The target was DNA primase from an unclassified Dyella, possibly just one domain of it: MTFRTINESTLPRNWRKRLPRPMDYYPSELRALRRTYPGGIEGHCPFCGDRHRALKVDLRGAERHWRCFACDQQGDIVDFHHRKAGLSFESAVLSLMEMR

The starting antibody Fv, its heavy (HC) and light (LC) chains each numbered sequentially: VH: DVQLQESGPSLVKPSQTLSLTCSVTGDSITRGSWSWIRKFPGNRLEYMGYVNSSGNTDYNPSLKSRISITRDTSKNQYYLDLNSVTTEDTATYYCANVPLEYWGQGTLVTVSA VL: DIVLTQSPATLSVTPGNSVSLSCRASQSVFIFLHWYQQKSHESPRLLIKAADERASGIPSRFSGSGSGTDFTLSINSVETEDFGMYFCQQDLTDHFTFGGGTKLEIK

Computed backbone of the complex, before any changes:
């Protein structure tokens, strides 16, 4: 069943500027954290059975992008939160804005 | 197996450039990132910067106008140049890999007239 | 800059007793906090990485704990070779910073 309770038109106009920085979000969401240089972290992917730190995040990247090199899932911070928390797009955005 | 060793002058005059060499054995400096750290009198440690595997650098903002870190991959060496030194730059200088696991022995550099 | 505050500045202990050293960060560094030992006339030696992981060759009497802003280095049954300076260091950002150190000395 497709879940549809909130659409993007109900979000504040500037919501993209109100999301947390990658460094304030991703480290608390990953296990087996390790720094990568420059400006990154890696950890176990929460979306697959990876135990080789296949999930990579560039903490300095403007796109807030992540990718798992084991399962090939990727996206931005909203995609990550939406998938991990099981929220709709709009609910994930609202949730992230509260973390800022 | 990875070993780092600093070399260079122990005395530098104010306004001159402090220049140090780090010689690395047991690994290629084209792998990983390589840094400089200094320890002032009074036991304060300060990270200065690194050069990464692609040859790109990242510097401590407080030093950014005066610091240069370069490398010579054929000699497996990397270098620190610190311009316009003052007596406040007197410190023991260390080279180290990133993430700061292997350190050189350290070399004391005194800046004095 | 992320400021790391170590306490106490000096800790006097009789060999055989256990001690704990504190490091507090001005903002969360998650687990990206590392501990070093430096004895007189030696280079820093990595003891603990990522808050609680002992570096290779480090005796089991050393252990680390904490996350976020509050971190502890514990030394169980201090030995005479353990006296010296201890520093914490964060690498959450590429602008690494160090604590001011704790001197561990014989009582």
């Amino acid at each position: 069943m497709t879940f549809r309770t909130i659409n993007e038109s109900t979000l504040p106009r500037n919501w993209r500027k109100r999301l947390p920085r990658p460094m304030d979000y991703y480290p608390s969401e990953l296990r087996a954290l390790r720094r990568t240089y420059p400006g990154g972290i890696e950890g176990h992917c929460p979306f697959c059975g990876d135990r080789h730190r296949a999930l990579k995040v560039d903490l300095r990247g403007a796109e807030r992008h992540w990718r798992c090199f084991a399962c090939d899932q990727q996206g931005d911070i909203v995609d990550f939160h939406h998938r991990k928390a099981g929220l709709s797009f709009e609910s994930a955005v609202l949730s992230l804005m509260e973390m800022r | 197996d990875v070993q780092l060793q600093e070399s260079g002058p122990s005395l530098v005059k104010p306004s001159q450039t402090l220049s140090l060499t780090c010689s690395v054995t047991g690994d290629s400096i084209t792998r990983g990132s390589w840094s400089w750290i200094r320890k002032f009198p009074g036991n304060r440690l300060e990270y200065m910067g690194y050069v990464n595997s692609s040859g790109n650098t990242d510097y401590n903002p407080s030093l950014k106008s005066r610091i240069s870190i370069t490398r010579d991959t054929s000699k497996n060496q990397y270098y620190l140049d610190l311009n316009s030194v003052t007596t406040e730059d007197t410190a023991t200088y260390y080279c180290a890999n990133v993430p700061l696991e292997y350190w050189g022995q350290g070399t004391l550099v005194t800046v004095s007239a | 800059d992320i400021v790391l505050t170590q306490s106490p500045a000096t800790l006097s202990v009789t060999p055989g007793n256990s001690v704990s050293l504190s490091c507090r960060a001005s903002q969360s560094v998650f687990i990206f906090l590392h501990w070093y030992q430096q004895k007189s006339h030696e280079s820093p030696r990595l003891l603990i990485k990522a808050a609680d992981e002992r570096a290779s060759g480090i005796p089991s009497r050393f252990s680390g704990s904490g996350s976020g802003t509050d971190f502890t280095l514990s030394i169980n049954s201090v030995e005479t070779e353990d006296f010296g300076m201890y520093f914490c260091q964060q690498d959450l950002t590429d602008h690494f910073t160090f604590g001011g150190g704790t001197k561990l000395e014989i009582k």

Every structure and binding outcome here came from computed predictions, not from measurement.

## Trial 1: HC 50 and 58, LC 91 and 92

HC Y50A and D58E with LC D91N and L92V were predicted to hinder binding severely, leaving no reliable pose. In the starting design, our reference, LC Asp91 hydrogen-bonded to target Tyr37, LC Leu92 rested against target Met23, and both backbones bonded to target Arg35. Disturbing that loop may have been costly, though no change was isolated.

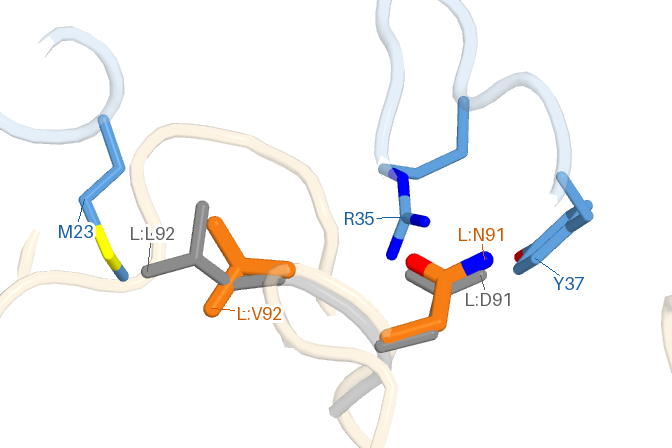
LC L92V and D91N overlaid on the reference pose, with old side chains gray, new ones orange, and target Met23, Arg35 and Tyr37 blue. Each close-up shows one of several predicted models, with close polar atoms joined by dashes; a bond that most other predictions lack is treated as absent in the text.

## Trial 2: LC 30 and 91

With LC F30W and D91F in the sequence, predicted affinity was higher. LC Phe30 had lain against target Met23, Asp24 and Pro27. Tryptophan, whose ring carries an NH donor, hydrogen-bonded to the Met23 backbone and also reached Ser28. LC Phe91 gave up the bond to target Tyr37 but leaned on Arg35. This pair became the reference.

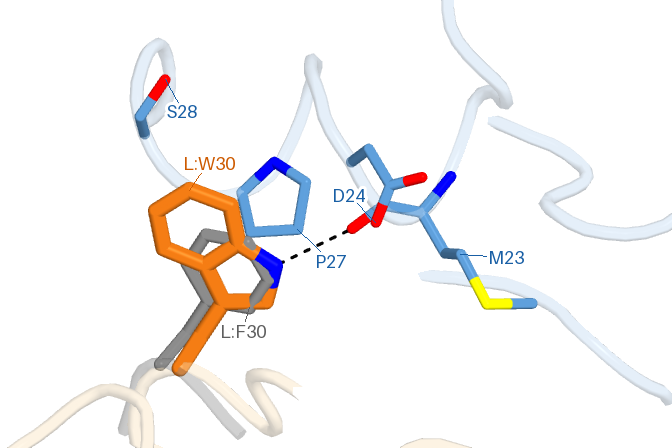
LC F30W beside target Met23, Asp24, Pro27 and Ser28.

## Trial 3: LC 30 and 53

When LC W30F and E53S were made, the binder was expected to bind far worse, and its pose became uncertain. Phenylalanine could not donate the bond to target Met23, and LC Glu53 had made no consistent contact. Since the starting design also had LC Phe30, that lost bond seemed an incomplete explanation.

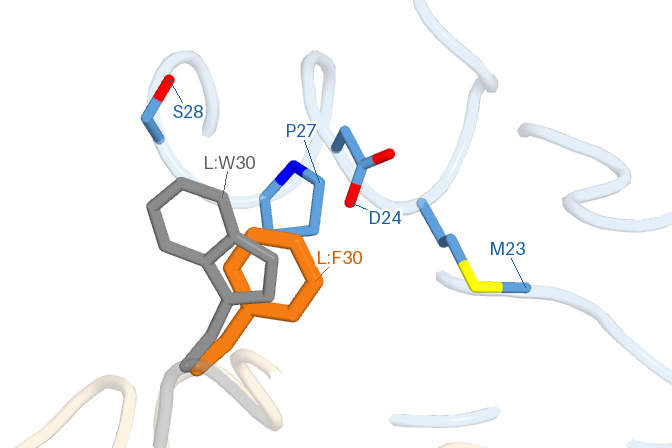
LC W30F overlaid on the reference pose near target Met23, Asp24, Pro27 and Ser28.

## Trial 4: HC 33 and LC 96

HC S33H and LC F96W were modeled next, and appeared to impair binding greatly, with no dependable pose. HC Ser33 had grazed target Tyr37, while LC Phe96 sat against it. Enlarging both may have crowded that ring.

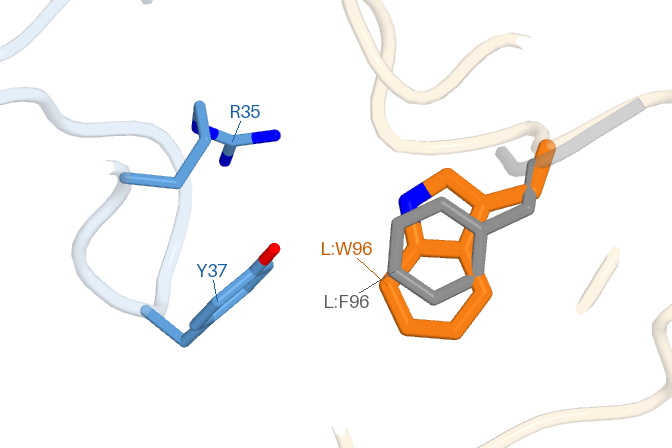
LC F96W overlaid on the reference pose near target Arg35 and Tyr37.

## Trial 5: LC 91 and 96

LC F91D and F96W were predicted to hinder binding. LC Asp91 recovered its hydrogen bond to target Tyr37, and LC Trp96 touched that ring as phenylalanine had. Tryptophan could therefore fit in this setting, and the contacts did not explain the decline.

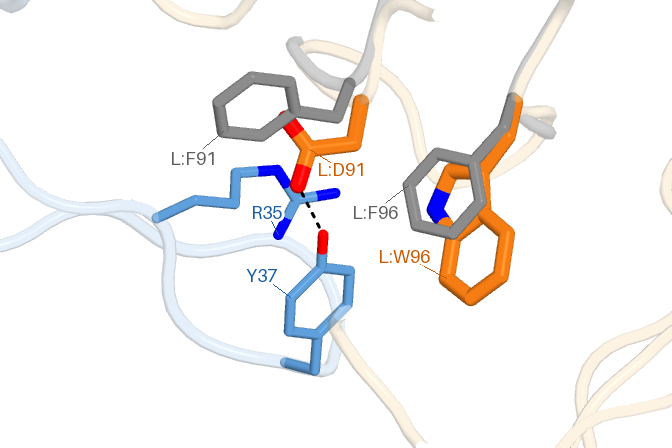
LC F91D and F96W beside target Arg35 and Tyr37.

## Trial 6: HC 58, LC 30, 91 and 95

Once HC D58E and LC W30Y, F91D and H95D were in place, computed affinity rose. HC Asp58 had hardly reached target Arg60, but the longer glutamate formed a salt bridge with it and met Pro38. HC Tyr50 and LC Asp94 also settled against that proline.

LC Tyr30 kept the backbone bond to target Met23 while covering less of the helix, LC Asp91 regained its bond to target Tyr37, and LC 95 still made no regular contact. The salt bridge plausibly helped, but all four changes entered the reference together.

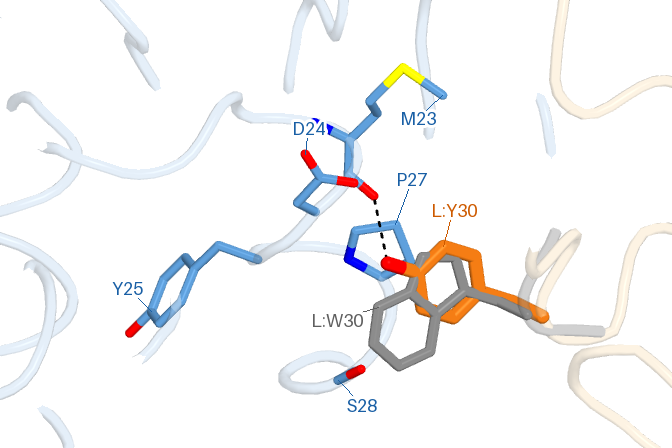
LC W30Y beside target Met23, Asp24, Pro27 and Ser28.

## Trial 7: HC 50 and LC 31

With HC Y50S and LC I31L, the binder was expected to bind worse. HC Tyr50 had covered target Tyr37 and Pro38, which the small serine no longer reached. LC Leu31 preserved the contact with target Leu33, making the missing ring the likelier cause.

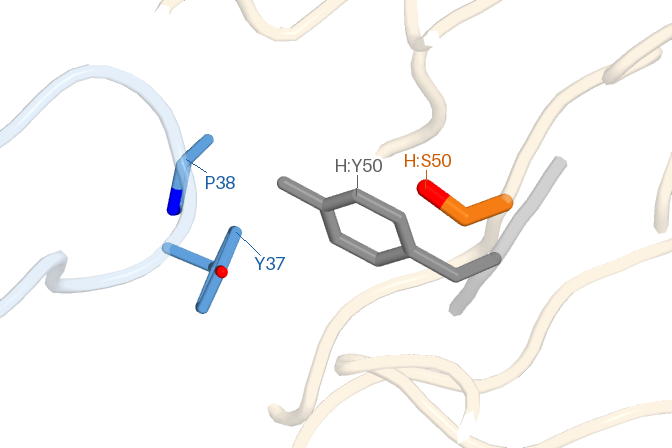
HC Y50S beside target Tyr37 and Pro38.

## Trial 8: HC 33, LC 32, 92 and 96

In the model, HC S33A with LC F32I, L92F and F96Y impaired binding badly, and no trustworthy pose emerged. LC Phe32 had spanned target Leu33, Arg34, Arg35 and Ile41, a surface that branched isoleucine might cover poorly. The other changes bordered target Met23 and Tyr37, so the cause stayed open.

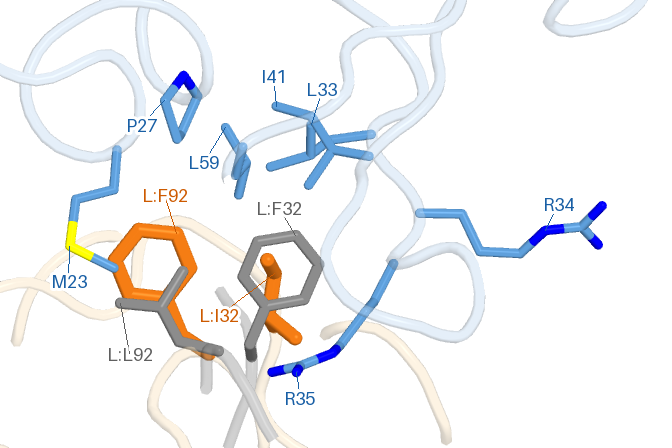
LC F32I and L92F with target Met23, Leu33, Arg34, Arg35 and Ile41.

## Trial 9: HC 99 and LC 32

HC P99Y and LC F32D were predicted to hinder binding sharply, leaving the pose unresolved. HC Pro99 had nestled against target Tyr37, where a bulky replacement might not fit. LC Asp32 would have put a charge beside target Leu33 and Ile41, which the nearby arginines may not have offset.

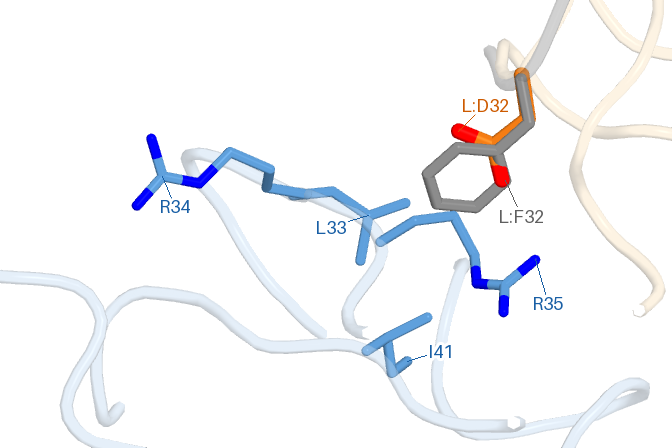
LC F32D overlaid on the reference pose near target Leu33, Arg34, Arg35 and Ile41.

## Trial 10: LC 30, 32, 91 and 94

After LC Y30V, F32R, D91S and D94E, predicted affinity was far lower, and the binder could not be placed with confidence. The changes removed the rings facing target Met23 and Leu33, brought positive charge toward target Arg34 and Arg35, and altered the aspartates bonding to Tyr37 and Arg60. Any of these could have mattered.

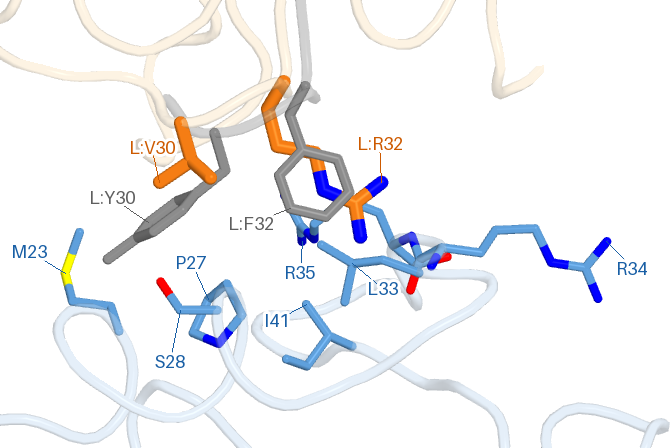
LC F32R and Y30V overlaid on the reference pose near target Met23, Pro27, Leu33 and Arg35.

## Trial 11: HC 52 and LC 95

When HC N52V and LC D95N were made, the binder was expected to bind better. HC Asn52 had only brushed target Pro38, whereas valine sat against it, a natural match for proline's nonpolar ring. LC 95 had no stable contact before or after, so valine seemed the likelier contributor. Both changes joined the reference.

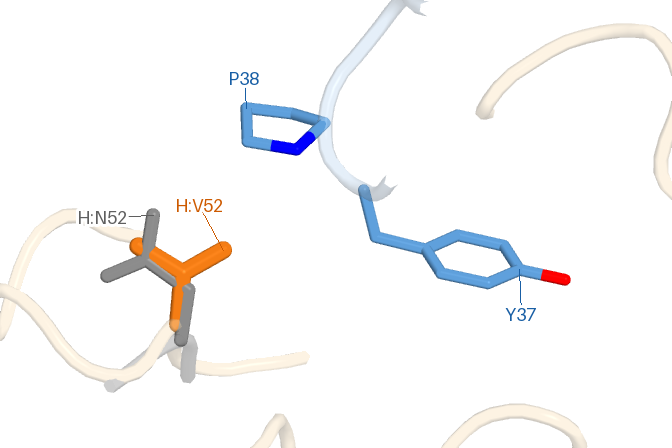
HC N52V beside target Tyr37 and Pro38.

## Trial 12: HC 50 and LC 94

Modeling HC Y50D with LC D94E suggested greatly impaired binding, without a credible pose. The first swapped the ring against target Tyr37 and Pro38 for a charge. LC Asp94 had formed salt bridges with target Arg35 and Arg60 and bonded to the Gly39 backbone. Glutamate kept the charge but may have been too long for that arrangement.

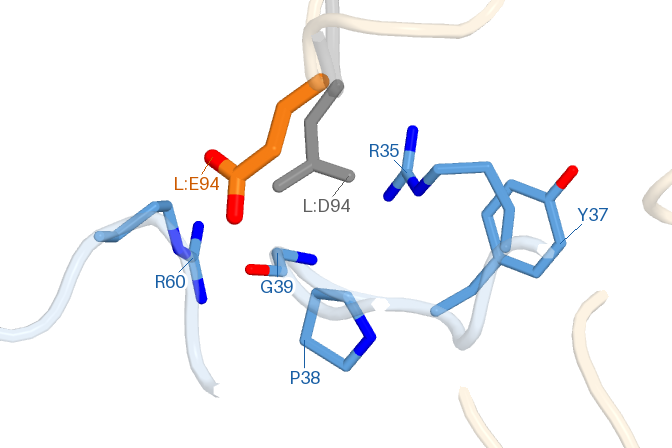
LC D94E overlaid on the reference pose near target Arg35, Gly39 and Arg60.

## Trial 13: LC 30, 32, 92 and 93

LC Y30L, F32T, L92F and T93V were predicted to hinder binding heavily, and the pose shifted. LC Leu30 lost the bond to target Met23, and LC Thr32 merely skimmed target Leu33 and Arg35. LC Phe92 moved to target Pro27, giving up the backbone bond to Arg35, while LC 93 stayed peripheral. Smaller side chains at LC 30 and 32 may have loosened the fit.

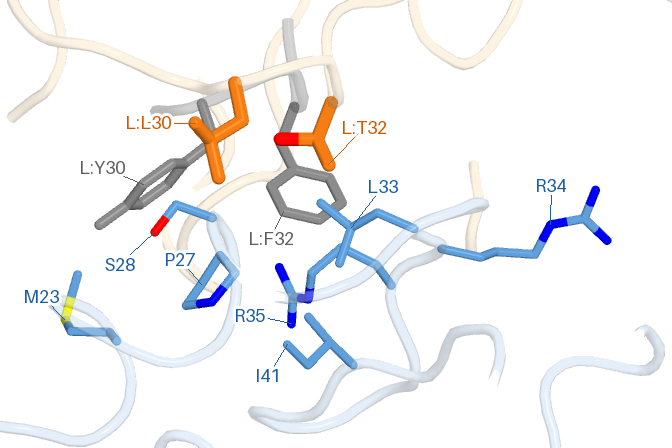
LC Y30L and F32T beside target Met23, Pro27, Leu33 and Arg35.

## Trial 14: HC 52 and LC 32

With HC V52A and LC F32Y in the sequence, computed affinity fell steeply and no pose was convincing. Alanine offered target Pro38 less surface than valine. LC Tyr32 kept a ring, but its hydroxyl may have been unwelcome near target Leu33 and Ile41.

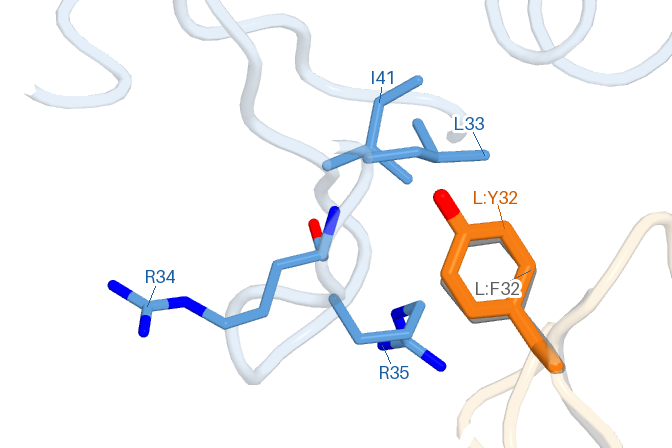
LC F32Y overlaid on the reference pose near target Leu33, Arg34, Arg35 and Ile41.

## Trial 15: HC 52 and 58, LC 30 and 52

Given HC V52E and E58D plus LC Y30H and D52N, the binder was expected to bind much worse. HC Asp58 lost the salt bridge to target Arg60, HC Glu52 set a charge against target Pro38, and HC Tyr50 slipped off target Tyr37. LC His30 kept the bond to target Met23 and LC 52 remained uninvolved, pointing tentatively to the HC changes.

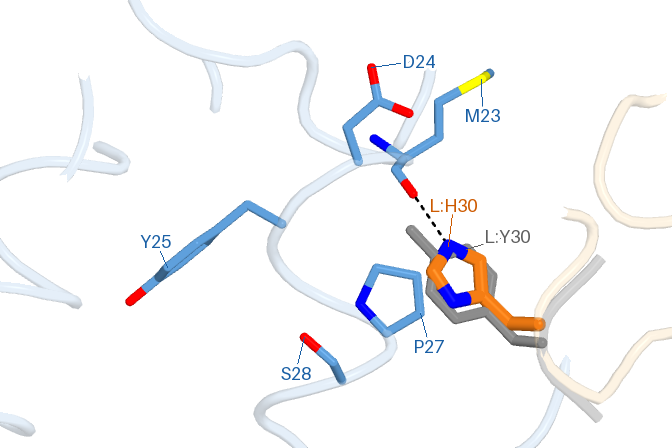
LC Y30H beside target Met23, Asp24 and Pro27.

## Trial 16: LC 30 and 96

LC Y30M and F96L appeared in the model to impair binding substantially. LC Met30 retained target Pro27 but lost the Met23 bond, and LC Leu96 scarcely met target Tyr37. HC Tyr50 also left target Pro38, and LC Phe32 left Arg34, suggesting that the two lost rings had helped seat their neighbors.

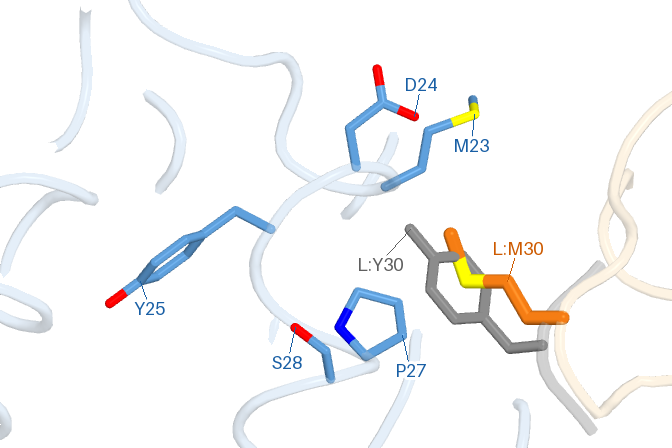
LC Y30M beside target Met23, Asp24 and Pro27.

## Trial 17: HC 50 and LC 92

HC Y50I and LC L92Y were predicted to hinder binding severely. LC Tyr92 preserved leucine's contacts, but HC Ile50 held only target Tyr37. HC Glu58 lost target Pro38, HC Pro99 lost target Tyr37, and LC Phe32 traded target Arg34 for Met23 and Pro27. A weaker hold on the target's Tyr37–Pro38 loop may explain the drop.

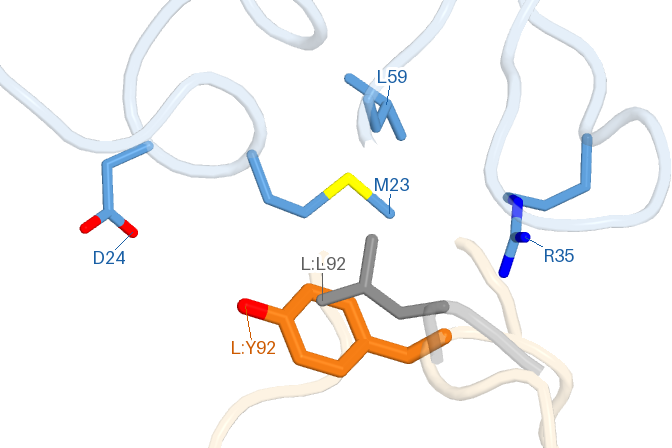
LC L92Y beside target Met23, Asp24, Arg35 and Leu59.

## Trial 18: HC 58 and LC 30

Once HC E58V and LC Y30F were in, predicted affinity was lower. Valine could not form the salt bridge to target Arg60. Phenylalanine still lay along the target helix but lacked the hydroxyl to bond with the Met23 backbone. Either polar loss could have contributed.

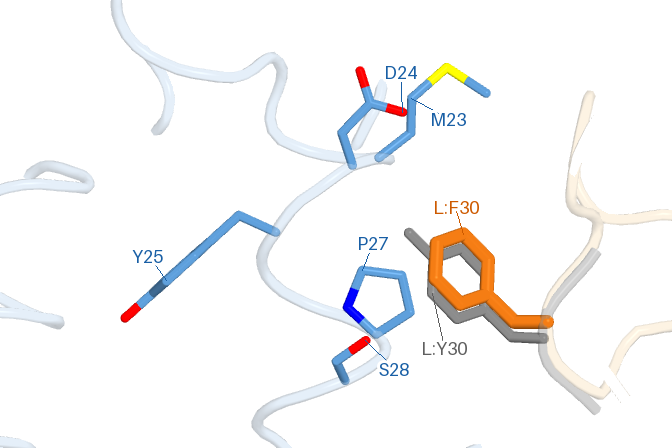
LC Y30F beside target Met23, Asp24 and Pro27.

## What the target wants

The best design came from trial 11, carrying HC N52V and D58E and LC F30Y and H95N relative to the start. It had a confidently modeled interface and far better predicted binding than the starting design.

Its sequence was: VH: DVQLQESGPSLVKPSQTLSLTCSVTGDSITRGSWSWIRKFPGNRLEYMGYVVSSGNTEYNPSLKSRISITRDTSKNQYYLDLNSVTTEDTATYYCANVPLEYWGQGTLVTVSA VL: DIVLTQSPATLSVTPGNSVSLSCRASQSVYIFLHWYQQKSHESPRLLIKAADERASGIPSRFSGSGSGTDFTLSINSVETEDFGMYFCQQDLTDNFTFGGGTKLEIK

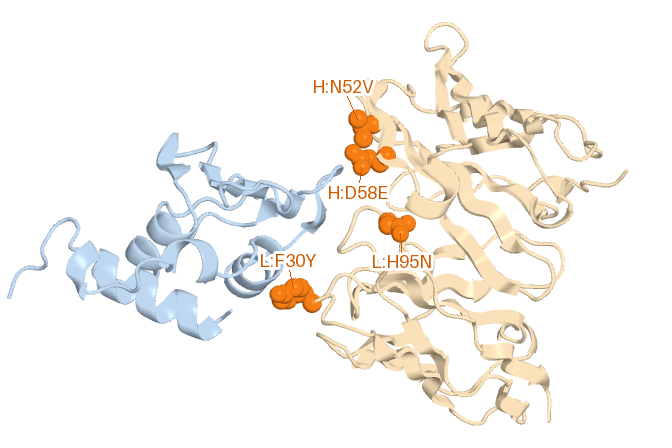
The final complex, with the target pale blue, the binder pale orange, and side chains that differ from the start as orange spheres.

Changes always came in groups, so these preferences are inferences. The predictions favored surrounding target Tyr37 and Pro38 with rings at HC Tyr50 and LC Phe96 and compact nonpolar residues at HC Val52, Val98 and Pro99. LC Asp91 added a hydrogen bond to target Tyr37, though phenylalanine was tolerated there. The target's arginines suited acids of the proper reach: HC Glu58 for Arg60, and LC Asp94 for both Arg35 and Arg60.

At LC 30, the predictions favored an aromatic hydrogen-bond donor, tyrosine or tryptophan, facing the target's Met23 backbone. They also favored keeping LC Phe32 across target Leu33, Arg34, Arg35 and Ile41, and LC Leu92 beside target Met23 with its backbone bonded to Arg35. Replacing either of these, shrinking HC Tyr50, lengthening LC Asp94 or using a non-aromatic residue at LC 30 always accompanied weaker predicted binding, making those the changes to avoid.